Changes to an antibody Fv designed against HlyU

The target was the transcriptional activator HlyU from Polymorphum gilvum, or possibly one domain of it: MGKIFGSLFKGDTKGDREPETVEVEYNGYRIVAAPRQANGQWQVAGRIVLETEGTLRQHEFVRADHLSSREDAADFTVRKAKLMIDQQGERIFG

The starting Fv was: VH: EVQLVESGGGLVQPGGSLRLSCAASGFTFSEYDLHWVRQAPGKGLEWVAVILPLYGSTAYADSVKGRFTISADTSKNTAYLQMNSLRAEDTAVYYCARELNPYYDVIAYWGQGTLVTVSS VL: DIQMTQSPSSLSASVGDRVTITCRASQDVEVSLAWYQQKPGKAPKLLIYSANFLQSGVPSRFSGSGSGTDFTLTISSLQPEDFATYYCQQNFFMLYTFGQGTKVEIK

Backbone model:
């Protein structure tokens, strides 16, 4: 079961905001989908995060896949992350 | 074991058409990007096309855009390359290829290749 | 389109030599750069991905470095089985462009 959680980062200077992200909880992992806008499309990008007793482990990825909507790119990012978690578990962090 | 087996290569006249198939096994077909990569005799590698089966999204090299179509049939675990308006410079070994894992989209698994010869 | 340019196009070296091959991208590809080895009559073999990650089963004499537009493959001590053609490939843009290749010949 996964949950979608959007977030905004706020900087102290105008114009230095990170794009809104989609966050999903899956099997104890936190998936952060952060598609990057490029040339009118959205590049698939994100990270998988696991926190165990105060230790934060994460693995970031950027893929060549570019989709026409941010929502599709975020959905694709989440789907790929879930597959990787299912296949590798904690071995993702390495 | 990941396996990719290309078929459908052969001799075809300029202006003709040919459809290549890539039979996939050992992985869940719809979860991975699939590619066609070609190599003309004595020449380097040229990326041709990719399909994201989950979304049906595709991209093509400029050299083949408008003439080639990549497609996938997930019920048959098979990708296709429909090649139309073939030219002599399309003569090559055509490889089907798969990305490393769901996370990294670098090409890692290759079939044996199938030869396409475009000659009068 | 993004172009990937390798240097040199060919080289000859002795067993034990350090060999360096470069790849330049016409646009910033961050670290999304792979290196492949191809021997005659065979499909390519992945050596390095994400600029500097060694693929499983690849000897540690192979290493990769770089980011952005300039990348290097290094073979620290060339072996007879390293006679092959080497290709870089970007996987940052959805065109997956290969470099033109570098042929390594053993003296």
């Amino acid at each position: 079961m996964g949950k979608i959680f959007g977030s905004l980062f706020k900087g102290d200077t105008k114009g230095d905001r990170e794009p809104e992200t989609v966050e999903v909880e899956y099997n104890g992992y936190r998936i952060v989908a952060a598609p990057r806008q490029a040339n009118g499309q959205w590049q698939v990008a994100g990270r998988i995060v696991l926190e165990t007793e105060g230790t934060l482990r994460q693995h970031e990825f950027v893929r060549a896949d570019h989709l026409s909507s941010r929502e599709d790119a975020a959905d694709f990012t989440v789907r790929k992350a879930k597959l990787m978690i299912d296949q590798q578990g904690e071995r993702i962090f390495g | 074991e990941v396996q990719l087996v290309e078929s459908g290569g052969g001799l075809v006249q300029p202006g003709g058409s040919l459809r290549l198939s890539c039979a996939a096994s050992g992985f869940t077909f719809s979860e991975y990007d699939l590619h066609w990569v070609r190599q003309a005799p004595g020449k380097g590698l040229e990326w041709v096309a990719v399909i994201l089966p989950l979304y049906g999204s595709t991209a093509y090299a400029d050299s083949v855009k408008g003439r080639f179509t990549i497609s996938a049939d997930t019920s048959k675990n098979t990708a296709y390359l429909q090649m139309n308006s073939l030219r002599a410079e399309d003569t090559a070994v055509y490889y089907c290829a798969r990305e490393l894992n769901p996370y990294y989209d670098v090409i890692a698994y290759w079939g044996q290749g199938t030869l396409v010869t475009v000659s009068s | 389109d993004i172009q990937m340019t390798q240097s040199p196009s060919s080289l000859s070296a002795s067993v034990g030599d350090r060999v360096t091959i470069t790849c330049r991208a016409s646009q910033d590809v961050e670290v999304s750069l792979a290196w492949y080895q191809q021997k005659p009559g065979k499909a390519p073999k992945l050596l390095i991905y994400s600029a500097n990650f060694l693929q499983s089963g690849v000897p540690s004499r192979f290493s990769g470095s770089g980011s952005g537009t300039d990348f290097t493959l290094t073979i620290s001590s060339l072996q007879p089985e390293d006679f092959a053609t080497y290709y870089c490939q970007q996987n940052f843009f959805m065109l997956y462009t290969f470099g033109q290749g570098t042929k390594v010949e053993i003296k």

The site comprised a helical face from Asp72 to Gln87, a loop from Arg63 to Leu67, and strand residues including Arg36, Gln43, Ile48, His59 and Phe61. The heavy chain covered the helix and a largely hydrophobic strand patch, the light chain reached Arg36 and Gln43, and both met the loop.

Binder residues carry H: or L: for the heavy or light chain and are numbered sequentially along each; target residues have no prefix. All structures and binding outcomes here were predicted, with no experimental measurements behind them. Each mutant was made from, and compared with, the best design so far, called the working design.

1. The first mutant changed H:Tyr55 to Trp in CDR-H2 and L:Phe92 to Tyr in CDR-L3, and ranked about level with the start. The tryptophan still lay against Asp72 and Phe76 but lost the tyrosine's hydrogen bonds to the helix, while L:Tyr92 gained one to Arg36. Loss and gain may have cancelled, and neither change was kept.

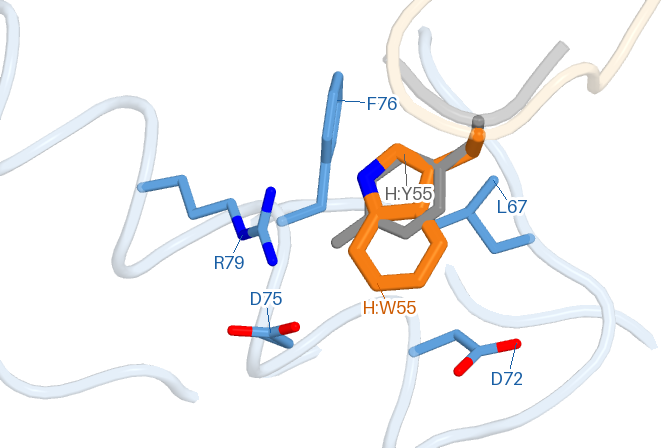
H:Tyr55 to Trp beside Asp72, Asp75 and Phe76, with the old side chain gray, the new one orange and target residues blue. In every panel, a dashed line is a polar contact in that particular model; a bond that most other predictions lack is treated as absent in the text.

2. Changing H:Asp31's predecessor in CDR-H1, H:Glu31 to Asp, was predicted to boost binding, and this became the working design. Both residues made a backbone hydrogen bond to Lys80 and rested against Leu83. The side chain kept its charge and lost one methylene, but the contacts did not explain the gain.

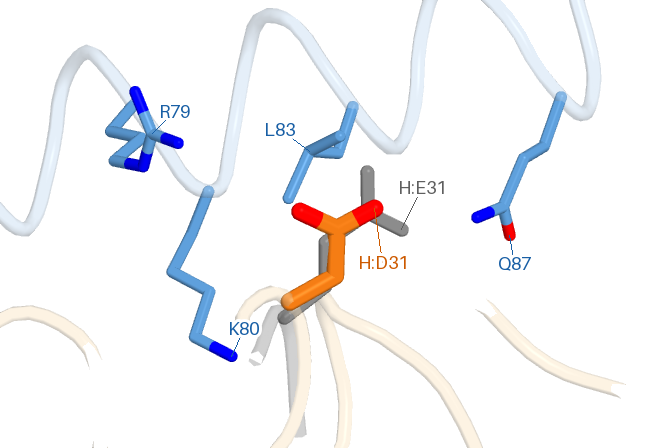
H:Glu31 to Asp, with Arg79, Lys80, Leu83 and Gln87.

3. This mutant combined H:Tyr32 to Ile and H:Asp33 to Ser in CDR-H1 with L:Tyr96 to Phe in CDR-L3. It ranked far worse and was dropped. H:Asp33 had formed salt bridges with Arg63 and Lys80, whereas serine offered only a hydrogen bond to Asp65. Isoleucine lost the hydrogen bond to Gln87, and L:Phe96 stayed against Ala64. The missing salt bridges were a plausible cause, though the changes were not separated.

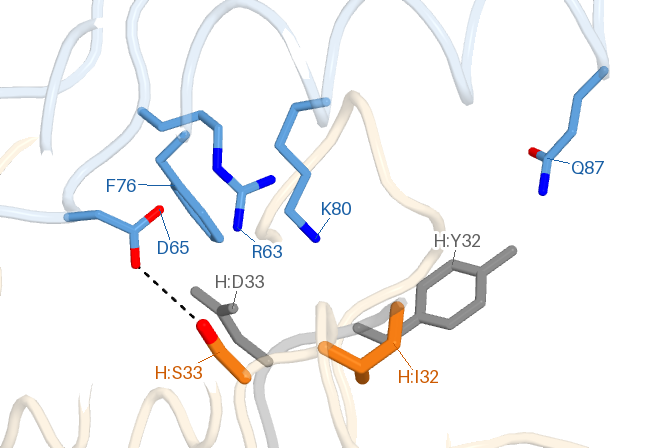
H:Asp33 to Ser and H:Tyr32 to Ile, near Arg63, Asp65, Lys80 and Gln87.

4. L:Phe93 to Leu, in CDR-L3, left predicted binding essentially unchanged and was not adopted. Phenylalanine had only grazed Ala64, and leucine brushed Ala64 and His66, so there was probably little packing at stake.

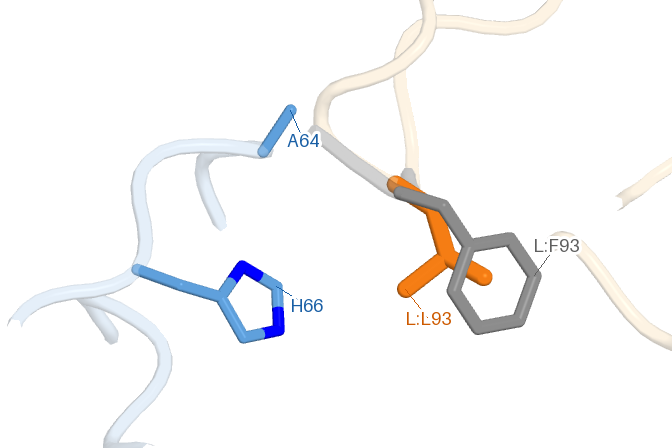
L:Phe93 to Leu beside Ala64 and His66.

5. With H:Asp33 to Ala alone, the Fv was expected to be a much weaker binder. Alanine scarcely reached Arg63, and the salt bridges to both Arg63 and Lys80 disappeared. This isolated the aspartate's contribution: pairing with two basic residues apparently outweighed any repulsion from nearby Asp65. The aspartate stayed.

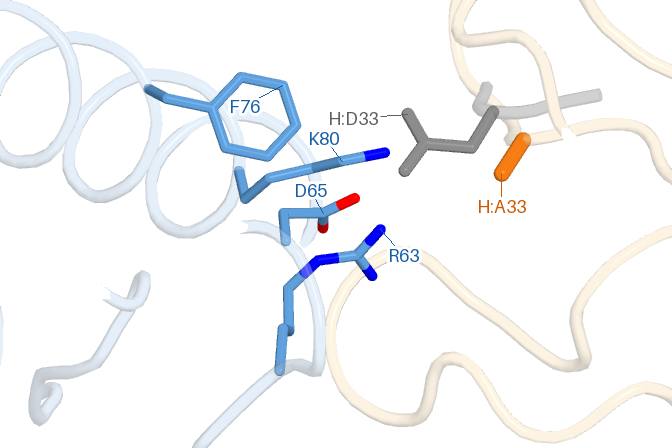
H:Asp33 to Ala among Arg63, Asp65, Phe76 and Lys80.

6. H:Glu99 to Gln and H:Asn101 to Leu, both in CDR-H3, came with L:Phe92 to Pro. The mutant ranked far worse and was discarded. It could not be placed reliably on the target, so its contacts were unknown. Previously, H:Glu99 had paired with Arg63 and Lys80, H:Asn101 had touched Met84, and the L:Phe92 backbone had hydrogen-bonded to Gln43. Glutamine lacks the charge and proline lacks a backbone NH, and either could have mattered.

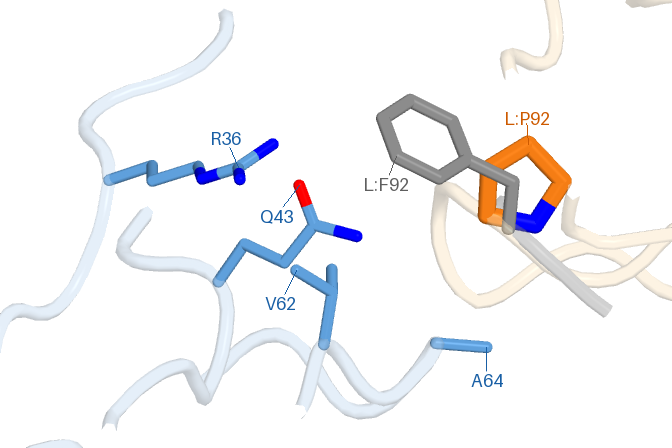
L:Phe92 to Pro, overlaid on the earlier design's pose, with Arg36, Gln43 and Val62.

7. Together, H:Tyr55 to Lys, H:Tyr103 to Leu in CDR-H3 and L:Met94 to Tyr in CDR-L3 ranked better, and all were carried forward. Lysine replaced the tyrosine's hydrogen bonds with salt bridges to Asp72 and Asp75 and still lay along Phe76, although close to the like charge of Arg79. H:Leu103 gave up His59 but kept the hydrophobic patch of Ile48, Phe61 and Met84, and its backbone bonded to Arg63. L:Tyr94 made less contact with the target loop than methionine had, while H:Leu54 gained packing against Phe76 and Lys80. The new charge pairing was an attractive explanation, but no single change could be credited.

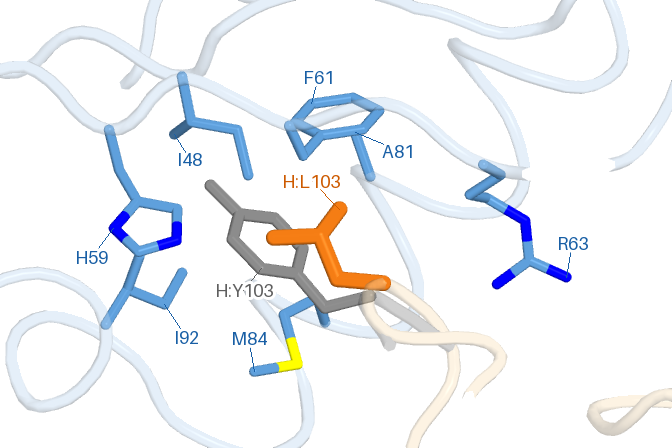
H:Tyr103 to Leu, with Ile48, His59, Phe61, Arg63 and Met84.

8. H:Leu54 to Phe, in CDR-H2, made no appreciable difference to the ranking, so leucine remained. Leucine had touched Phe76, Arg79 and Lys80, whereas the ring met only Arg79. Elsewhere, the H:Lys55 salt bridge to Asp75 and the H:Leu103 bond to Arg63 were lost, perhaps offset by a new salt bridge from H:Asp31 to Arg79.

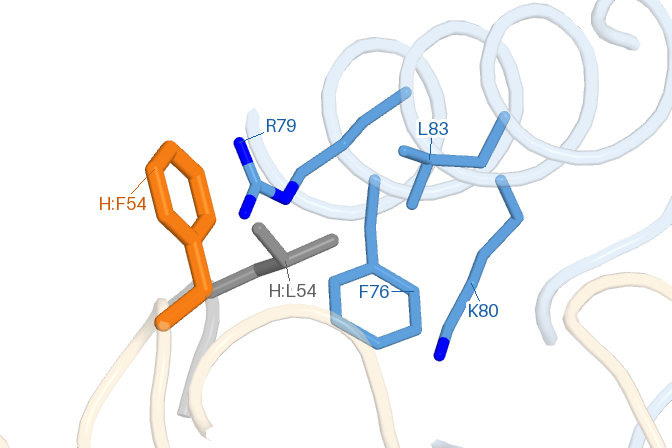
H:Leu54 to Phe beside Phe76, Arg79, Lys80 and Leu83.

9. In CDR-L3, L:Asn91 to Val was paired with L:Phe92 to His. Predicted binding held steady, and the working design stood. Either residue at L:91 only skimmed Arg63 and Ala64. Histidine lost the packing against Val62 but preserved the hydrogen bond to Gln43, which came from the backbone and so presumably tolerated a different ring.

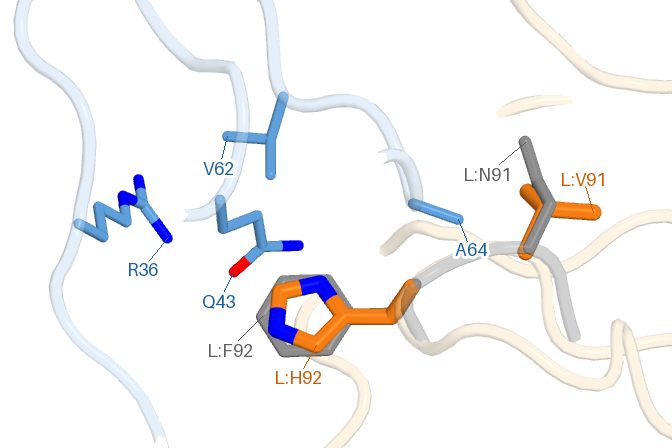
L:Phe92 to His and L:Asn91 to Val, near Gln43, Val62 and Ala64.

10. H:Pro102 to Arg in CDR-H3, with L:Phe93 to Trp, was predicted to diminish binding sharply, and neither was kept. Proline had nestled against Lys80, Leu83, Met84 and Gln87. Arginine hydrogen-bonded to Gln87 but retained only Leu83 of that packing; meanwhile H:Asp33 lost Lys80 and H:Leu103 lost Ile48. Since L:Trp93 stayed peripheral, a long cation near Arg63 and Lys80 seemed the likelier cause, though it was not tested alone.

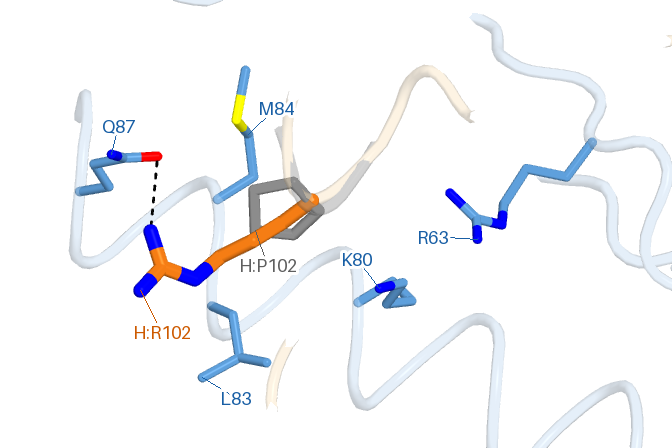
H:Pro102 to Arg among Arg63, Lys80, Leu83, Met84 and Gln87.

11. The next mutant carried H:Asp105 to Leu in CDR-H3, L:Glu30 to Tyr in CDR-L1 and L:Tyr96 to Asn. It ranked far worse and was set aside. In the working design, H:Asp105 had hydrogen-bonded to the Ala64 backbone, L:Glu30 had paired with Arg36, and L:Tyr96 had touched Ala64 and bonded to Asp65. All these interactions were at risk, but the mutant gave no trustworthy model of the complex to show which mattered.

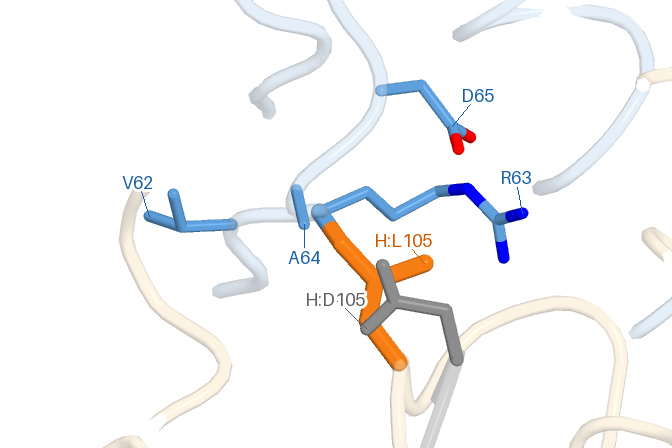
H:Asp105 to Leu beside Val62, Arg63, Ala64 and Asp65.

12. H:Lys55 to His, L:Asn91 to Tyr and L:Tyr94 to Leu ranked on a par with the working design and were not retained. Histidine exchanged the two salt bridges for a hydrogen bond to Asp72 and added contact with Leu67, while both light-chain positions remained marginal. A full positive charge at H:55 therefore appeared dispensable.

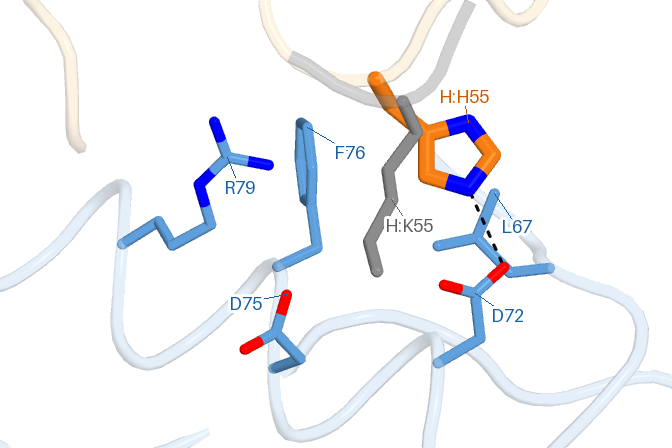
H:Lys55 to His, with Leu67, Asp72, Asp75 and Phe76.

13. Changing H:Pro53 to Leu in CDR-H2 and H:Asp105 to Ser gave what was expected to be a stronger binder, and both entered the working design. Serine kept the aspartate's packing against Arg63 and its hydrogen bond to the Ala64 backbone without placing a negative charge near Asp65. That relief may have helped, even though H:Leu103 lost its backbone bond to Arg63. Neither residue at H:53 made consistent target contact, but an effect on loop shape could not be excluded.

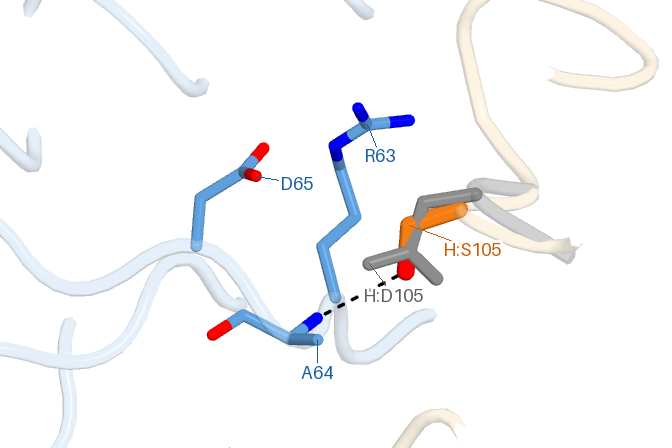
H:Asp105 to Ser beside Arg63, Ala64 and Asp65.

14. A mutant with H:Asp33 to Phe, H:Leu103 to Glu and L:Asn91 to Thr ranked far worse and was rejected. Phenylalanine lay against Asp65, Phe76 and Lys80 but could not replace the salt bridges. Glutamate hydrogen-bonded to His59, yet lost Ile48 and put a charge against nonpolar Phe61 and Met84. L:Thr91 gained a backbone bond to Ala64, while H:Leu54 lost some helix contacts. Removing a paired carboxylate and adding one in a hydrophobic patch may both have been costly.

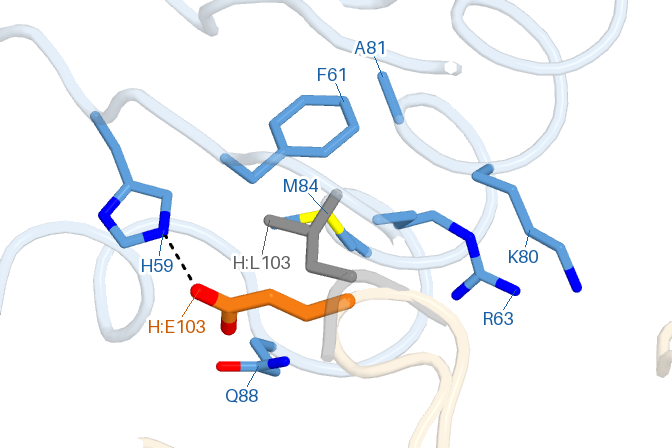
H:Leu103 to Glu, with His59, Phe61 and Met84.

15. After L:Tyr94 to Gln, the ranking was much the same, and tyrosine was retained. Glutamine settled against Ala64 and Asp65, where tyrosine had merely brushed Ala64 and His66. Closer contact here seemed to buy little.

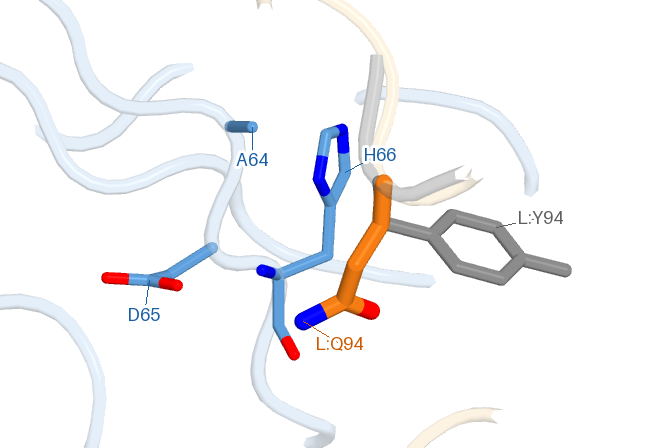
L:Tyr94 to Gln near Ala64, Asp65 and His66.

16. H:Asp33 to Trp with H:Glu99 to Asp was predicted to diminish binding greatly, and the mutant was not taken forward. Both original residues had formed salt bridges with Arg63 and Lys80. No dependable binding geometry emerged, but replacing one acid with a bulky ring and shortening the other plausibly disrupted that network.

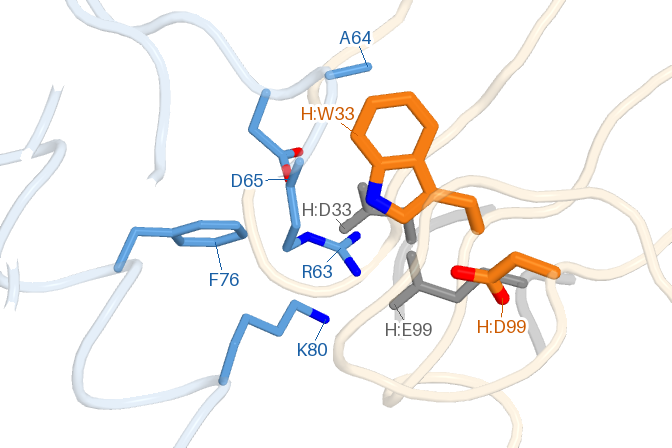
H:Asp33 to Trp and H:Glu99 to Asp, with Arg63, Asp65, Phe76 and Lys80.

The best design was mutant 13, which ranked far better than the start and had a confidently predicted interface. It carried H:Glu31 to Asp, H:Pro53 to Leu, H:Tyr55 to Lys, H:Tyr103 to Leu, H:Asp105 to Ser and L:Met94 to Tyr.

Its sequence was: VH: EVQLVESGGGLVQPGGSLRLSCAASGFTFSDYDLHWVRQAPGKGLEWVAVILLLKGSTAYADSVKGRFTISADTSKNTAYLQMNSLRAEDTAVYYCARELNPLYSVIAYWGQGTLVTVSS VL: DIQMTQSPSSLSASVGDRVTITCRASQDVEVSLAWYQQKPGKAPKLLIYSANFLQSGVPSRFSGSGSGTDFTLTISSLQPEDFATYYCQQNFFYLYTFGQGTKVEIK

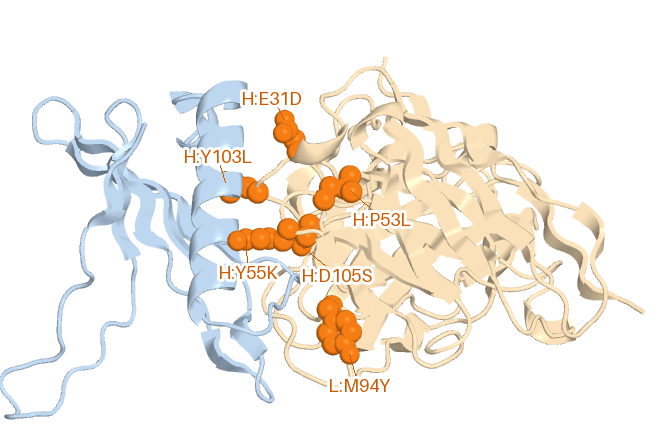
The whole final complex, with the target pale blue, the binder pale orange and side chains differing from the start as orange spheres.

Above all, the predictions favored carboxylates facing Arg63 and Lys80, supplied by H:Asp33 and H:Glu99. Every mutant altering either ranked far worse, although only H:Asp33 was tested alone. Around them, the favored design placed compact H:Pro102 against the helix and hydrophobic H:Leu103 on Ile48, Phe61 and Met84. Aspartate was preferred to glutamate at H:31. On the evidence of combined changes, H:105 suited a small, neutral hydrogen-bonding residue, and H:55 accepted several side chains that could lie along Asp72 and Phe76, with lysine also pairing with the helix's acids.

On the light chain, the favored design kept L:Glu30 at Arg36, L:Tyr96 at Ala64 and Asp65, and the L:92 backbone bond to Gln43. Several side chains at L:91 to L:94 were tolerated without evident gain. The predictions argued against removing the central acids and, less directly, against arginine at H:102, an acid at H:103, proline at L:92, or stripping several polar contacts at once.